Side-chain swaps in a nanobody against DinB

The target is the putative damage-inducible protein DinB from Bacillaceae.

Target sequence: MKQSAIGLVEYHCWATKKILSYLQVLPRNVLTLPINNVFPNIESVLVHMLAVDELWLERMKGNEQSEIEEKYGWPVKQFILAYDRFLEDLRNFVSHAGDVNAVVSYMNGKGEKGTNTILEIIYHIVNQGAYHRGNISVMLHQAGYDSIATDYIHFLKENE

Starting nanobody, numbered sequentially along the chain: QVQLQESGGGLVQAGGSLRLSCAASGRTSSILAMGWFRQAPGKEREFVATINLIGGNTYYTDSVKGRFTISRDNAKNTVYLQMNSLKPDDTAVYYCAASEFAVDDEEMAALFKYWGQGTQVTVSS

Modelled complex:
């Protein structure tokens, strides 16, 4: 189970670095272009992704009262610097975890107590990352840009 | 495990030219930027030039603009630094570096996690 969790985290790292690097080479106004989507623009997807990722890592570390902290107005390079730090912390956490079936307790935004295993939270981080990269890929196409492939099988082939 | 190997350093007279090469090997598929840094005796290592392997954008420190050109081959496993109009102040060990992120300036230098051994460039007056 721990080796599978490490592999999922490595996938999340690879995919996140790739999509952010692609956004870095596009015009800055791409982040704020209005898009007809659940999120109003690509910036709001990035803001949400980073905030939720940071929240879940803090919860796994035992910070039950952690809250979502969303930060707007950043250029892509600021998201890259924050994600470099987050991804290293996530990788270190999973590598040093004693038991990925250990239960984590946290308080949700409604003040309700939640419990999940470390492994379940890692599945959530990785799956939610894929979901939002899918949103970004559609938004890029709607804005007239190519998307890039970040699905799991491409990760496996590139890292053979 | 990305390995970087520099070549092309040496001794040259002021006003001369050198071309540095950096070959990348190992797990290079995740590398999205490569670049050159330099360290003169008694000074901190400084950013010289980068090229993004996604998008192809290049960036230079001010002191080398117009004199140095970074480029890559079509396979993107090798980058070059063409150094023209060399000055004694260009004397340094030049390091090749690689990043798994695209980069656009010296503020992103911390993202370079892979480093070569360095090659000496000496510019005599």
């Amino acid at each position: 189970m721990k080796q599978s969790a490490i592999g999922l985290v490595e996938y999340h790292c690879w995919a996140t670095k790739k999509i952010l690097s692609y956004l870095q080479v596009l015009p800055r106004n791409v982040l704020t272009l209005p898009i007809n989507n659940v999120f109003p623009n690509i910036e709001s997807v990035l803001v949400h992704m980073l905030a939720v990722d940071e929240l879940w890592l803090e919860r796994m570390k035992g910070n039950e009262q952690s809250e979502i902290e969303e930060k707007y107005g950043w250029p892509v390079k600021q998201f890259i610097l924050a994600y470099d730090r987050f991804l290293e912390d996530l990788r270190n956490f999973v590598s040093h975890a004693g038991d990925v079936n250990a239960v984590v307790s946290y308080m949700n935004g409604k003040g309700e107590k939640g419990t999940n295993t470390i492994l379940e939270i890692i599945y959530h981080i990785v799956n939610q990352g894929a979901y939002h990269r899918g949103n970004i890929s559609v938004m890029l196409h709607q804005a007239g840009y190519d998307s890039i492939a970040t699905d799991y099988i491409h990760f496996l082939k590139e890292n053979e | 495990q990305v390995q970087l190997q520099e070549s092309g350093g040496g001794l040259v007279q002021a006003g001369g030219s050198l071309r540095l090469s950096c070959a990348a090997s190992g797990r290079t598929s995740s590398i999205l930027a490569m670049g050159w840094f330099r360290q003169a005796p008694g000074k901190e290592r400084e950013f010289v030039a980068t090229i993004n392997l996604i998008g192809g954008n290049t960036y230079y420190t001010d002191s080398v603009k117009g004199r140095f050109t970074i480029s890559r081959d079509n396979a993107k496993n090798t980058v070059y630094l063409q150094m023209n109009s060399l000055k004694p102040d260009d004397t340094a060990v030049y390091y090749c570096a690689a990043s798994e992120f695209a980069v656009d300036d010296e503020e992103m230098a911390a993202l370079f996690k892979y480093w070569g051994q360095g090659t000496q460039v000496t510019v005599s007056s």

The structures and outcomes described here are computed by a prediction model, and no binding has been measured.

1. The first trial is M108Q, in the binder's CDR3, where methionine lies against the target's K77 and I80. Predicted affinity increases, and this design becomes the incumbent, the one on which further swaps are made. Glutamine gives up I80 but stays against K77 and forms a hydrogen bond with the target's Q24. That residue also gains a hydrogen bond to the backbone of binder A102 and loses one to binder D104. The likely advantage is an amide that can pair with a polar neighbor while keeping much of methionine's reach.

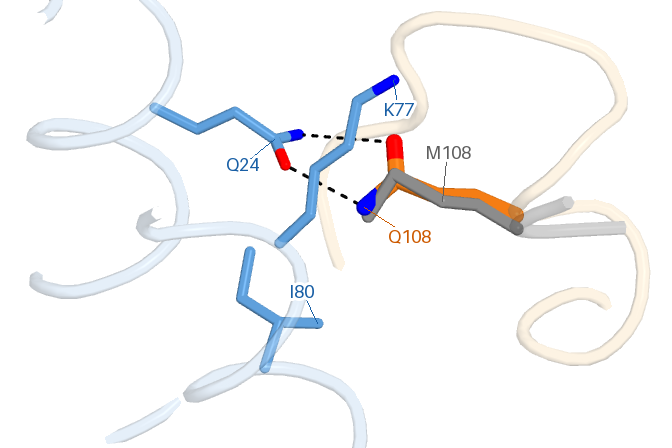
M108Q beside target residues Q24, K77 and I80, with the old side chain in gray, the new one in orange and the target's residues in blue. Dashes in these pictures mark polar contacts in a single prediction; some don't hold up in repeat predictions, and the text doesn't count them.

2. L111V shortens a CDR3 leucine that rests on the target's helical residues I80, L81 and D84. The variant is a far poorer predicted binder, and leucine stays. The model cannot place this nanobody reliably, so there are no new contacts to interpret. Valine is shorter and branches closer to the backbone, and either difference could spoil the fit.

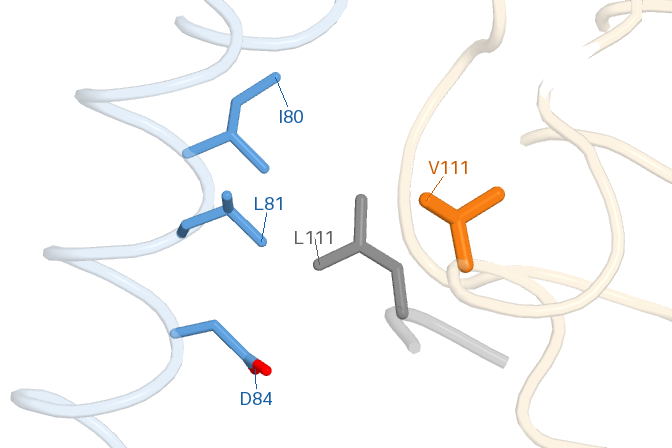
L111V with target residues I80, L81 and D84.

3. D105M replaces a CDR3 aspartate that forms a salt bridge with the target's K77. This design ranks far worse and is dropped. No trustworthy binding arrangement emerges. Methionine cannot pair with lysine's positive charge, so the lost salt bridge is a plausible cause, although the aspartate may also help to shape the loop.

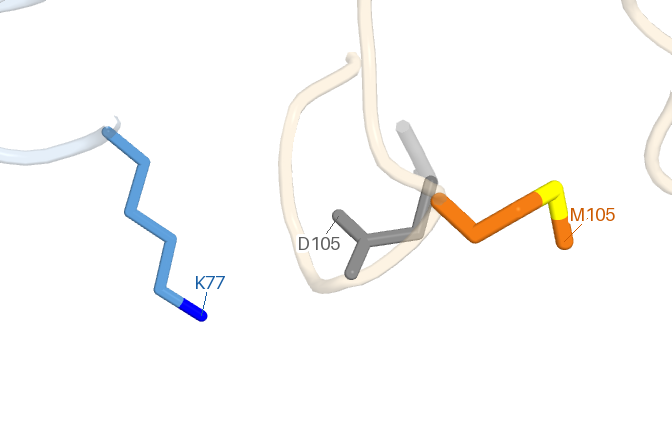
D105M with target residue K77.

4. L111I returns to the leucine that touches the target's I80, L81 and D84. By the model, the variant is much less likely to bind, and the incumbent is retained. Its position on the target is again uncertain. Isoleucine matches leucine in size and is similarly hydrophobic, but like valine it branches at the beta carbon. Together, the two swaps suggest that the shape of the side chain matters here.

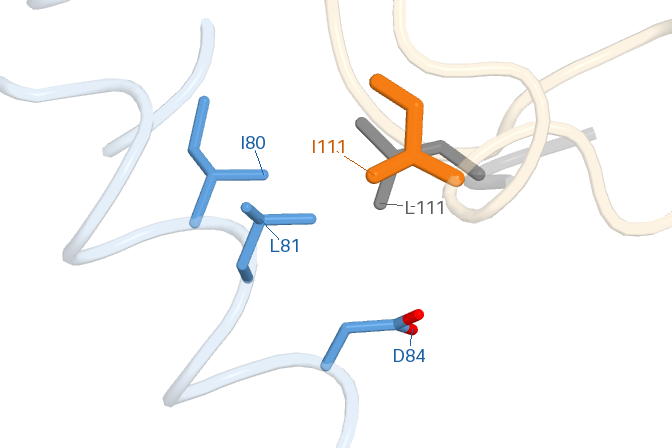
L111I with target residues I80, L81 and D84.

5. F101W enlarges a CDR3 aromatic residue that contacts the target's K17, I80 and D84. The result is a better predicted binder and becomes the incumbent. Tryptophan keeps those contacts, extends to the target's L20, Y83 and L87, and forms a hydrogen bond with D84. Its broader ring probably covers more of the nonpolar surface between these helical segments, while its NH group offers the aspartate a donor that phenylalanine lacks.

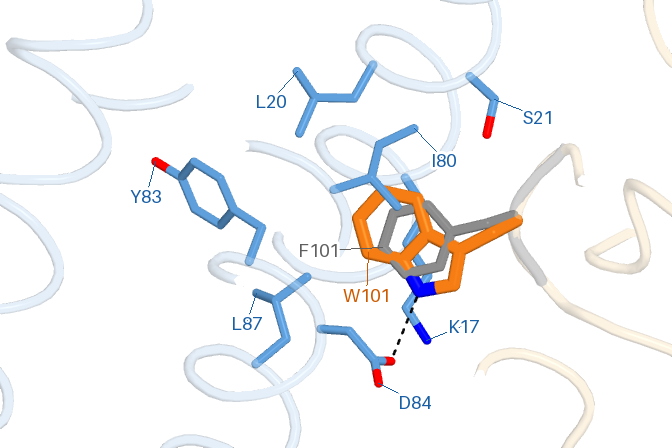
F101W among target residues K17, L20, S21, I80, Y83, D84 and L87.

6. D104V alters a CDR3 aspartate that still touches the target's Q24 but has had no hydrogen bond to it since trial 1. Predicted affinity is higher, and the swap is carried forward. Valine sits against the same glutamine, so a change of partners does not explain the gain. One possibility is that a small nonpolar group costs less to shield from water than a carboxylate with no bonding partner on the target.

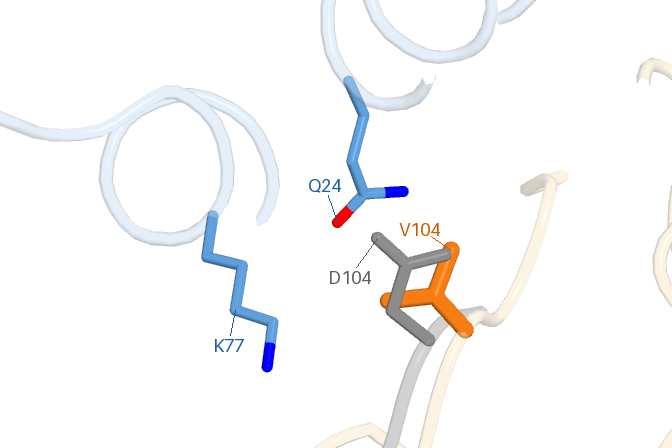
D104V with target residues Q24 and K77.

7. N52Y moves to CDR2, where the binder's asparagine only grazes the target's V25. The design ranks better and takes over as the incumbent. Tyrosine makes firm contact with V25, binder N57 now meets that valine too, and binder I54 gains contact with the target's K18. The ring seems to supply a broad face for the nonpolar valine, and it may help settle the rest of CDR2 against the target.

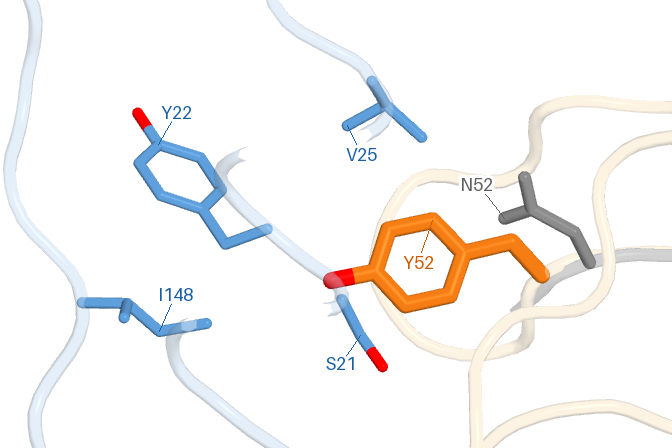
N52Y with target residues S21, Y22, V25 and I148.

8. L111N puts a polar amide in place of the CDR3 leucine, whose steady contact in the incumbent is with the target's D84. Predicted affinity decreases, so the swap is discarded. Asparagine loses that contact and only brushes the target's I80. It branches at the same carbon as leucine but is smaller and polar. With valine and isoleucine also ranking worse, the position appears to need both leucine's shape and its nonpolar bulk.

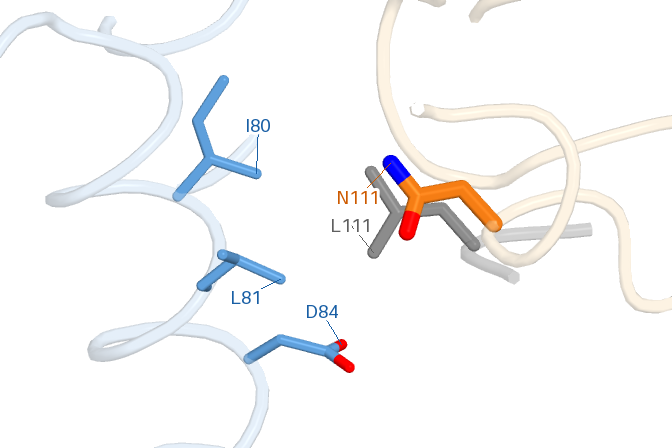
L111N with target residues I80, L81 and D84.

9. Y52R exchanges the CDR2 tyrosine that covers the target's V25 for arginine. This variant is a poorer predicted binder, and tyrosine is kept. Arginine makes only glancing contact with V25. Binder I54 loses the target's K18 and I148, and binder N57 loses V25, although binder L32 gains contact with K18. A flexible, charged side chain is probably a poor partner for valine and a weaker support for the neighboring loop residues.

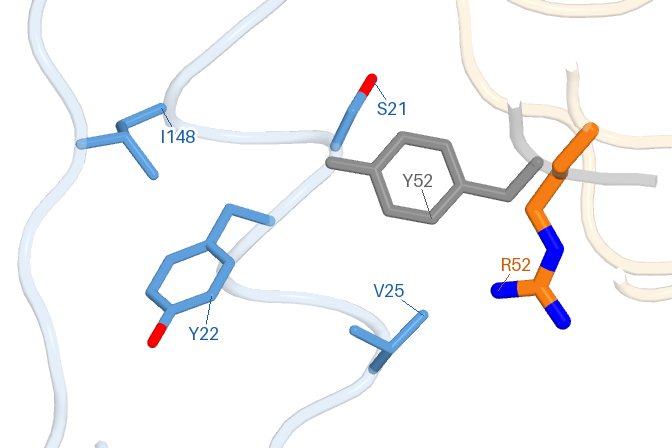
Y52R with target residues S21, Y22, V25 and I148.

10. E100D shortens a CDR3 glutamate that lies against the target's K17 and forms salt bridges with both K17 and R91. Predicted affinity is essentially unchanged, and the incumbent keeps its glutamate. Aspartate preserves both the contact and the salt bridge with K17 but no longer pairs with R91. The bridge to R91 therefore seems to add little. Whether the charge itself is needed remains open, since both residues are acidic.

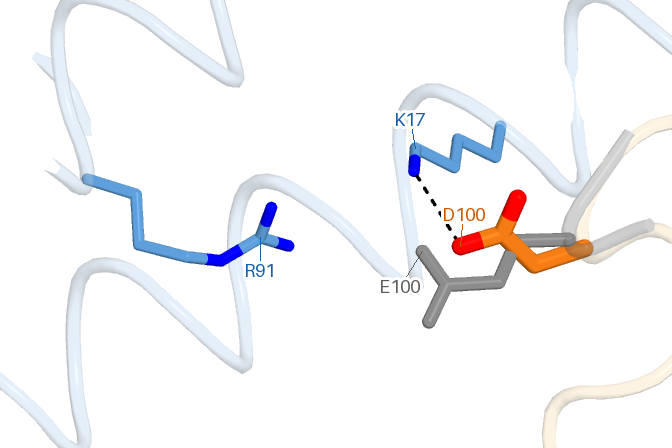
E100D with target residues K17 and R91.

11. S29H changes a CDR1 serine that touches the target's E158 and forms hydrogen bonds with the E158 backbone and with N159. The design ranks about level with the incumbent and is not adopted. Histidine maintains the interactions with E158, while the hydrogen bond to N159 gives way to simple contact. The trade appears to be even, perhaps because this site near the end of the target chain has room for either side chain.

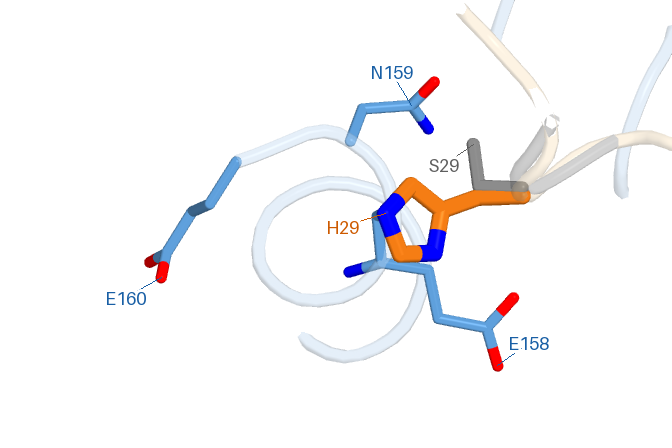
S29H with target residues E158, N159 and E160.

12. Y52H places a smaller aromatic ring at the CDR2 position where tyrosine meets the target's V25. Predicted affinity is much lower, and the incumbent stands. Histidine scarcely reaches V25, and as with arginine, binder I54 loses the target's K18 and I148 while binder N57 loses V25. Binder L111 gains contact with the target's I80. Asparagine, arginine and histidine all engage V25 poorly, which suggests that a large, mostly nonpolar ring is what counts. The contacts do not show why histidine costs more than arginine.

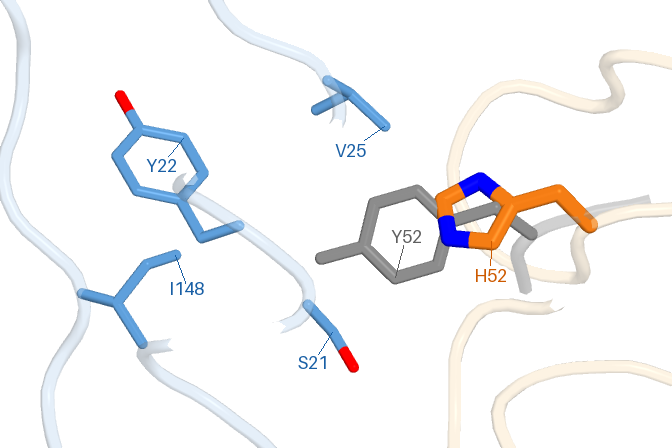
Y52H with target residues S21, Y22, V25 and I148.

13. N57M replaces the CDR2 asparagine that also rests against the target's V25. The model rates this design less likely to bind, and it is set aside. Methionine still contacts V25, and binder L111 picks up the target's I80, but binder I54 loses the target's I148. The longer side chain may displace CDR2 a little. Putting a more hydrophobic residue next to valine does not by itself improve the prediction.

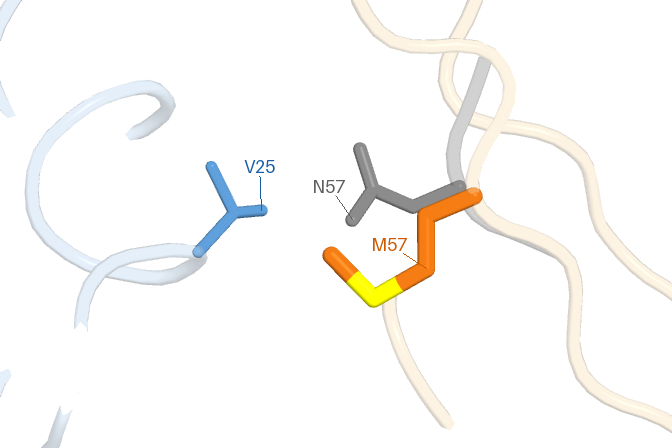
N57M with target residue V25.

14. R27K exchanges one positive side chain for another in CDR1, where the incumbent's arginine has only a marginal contact with the target's N159. The variant is about as good a predicted binder as the incumbent, and arginine remains. Lysine has no consistent partner on the target. The arginine probably contributes little at this edge of the interface, leaving little to lose.

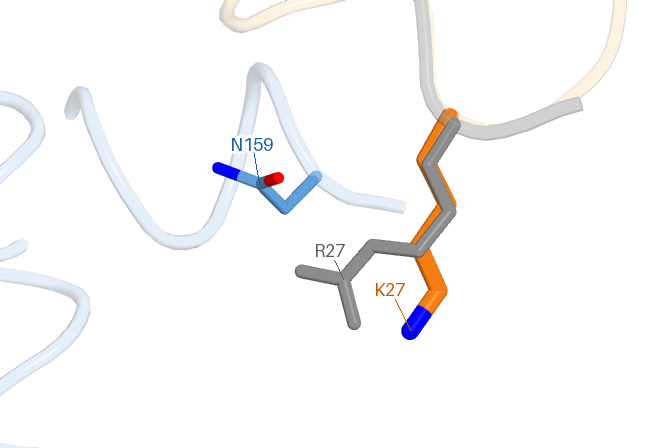
R27K with target residue N159.

15. L32Y enlarges a CDR1 leucine that lightly brushes the target's K17, K18 and S21. The design ranks far worse, and the swap is dropped. Tyrosine does settle against K18, and binder L111 gains the target's I80 and L81. However, binder I54 loses K18, and binder S29 loses its close contact with the target's E158 and its hydrogen bond to N159. The ring may crowd its neighbors and shift the nanobody, so that its own new contact comes at their expense.

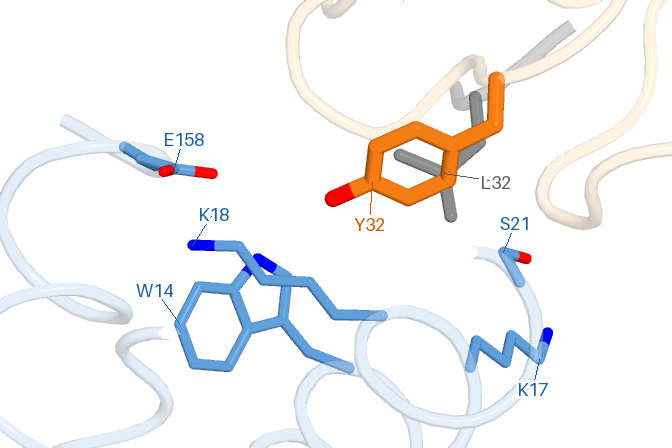
L32Y with target residues W14, K17, K18, S21 and E158.

The best design overall is the incumbent from trial 7, which combines M108Q, F101W, D104V and N52Y. It is a far better predicted binder than the starting nanobody, and its interface is modelled with confidence.

Final sequence: QVQLQESGGGLVQAGGSLRLSCAASGRTSSILAMGWFRQAPGKEREFVATIYLIGGNTYYTDSVKGRFTISRDNAKNTVYLQMNSLKPDDTAVYYCAASEWAVVDEEQAALFKYWGQGTQVTVSS

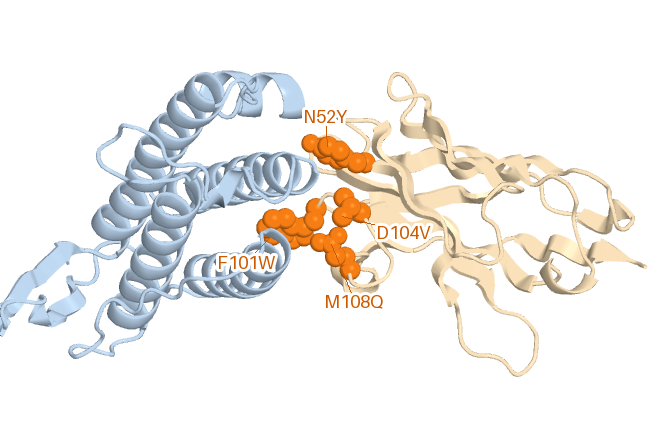
The whole final complex, with the target in pale blue, the binder in pale orange and the side chains that differ from the start as orange spheres.

Against this target, the predictions favor an interface carried mainly by CDR3. They favor tryptophan at binder position 101, covering the target's L20, I80, Y83 and L87 and hydrogen bonding to D84, with leucine at 111 also against D84. Near the target's Q24, they favor a hydrogen-bonding glutamine at 108 and a small nonpolar valine at 104. Complementary charges surround this core: binder D105 and E107 pair with target K77, either acid at 100 pairs with target K17, and binder K113 pairs with target D84, although E107 and K113 are untested by swaps.

In CDR2, the predictions favor tyrosine at 52 and asparagine at 57 against the target's V25, an arrangement in which binder I54 reaches target K18 and I148. The CDR1 edge appears more tolerant, accepting lysine at 27 or histidine at 29 with no clear change. The swaps to avoid, by the model, are valine, isoleucine or asparagine at 111, methionine at 105 or 57, arginine or histidine at 52, and a bulky tyrosine at 32.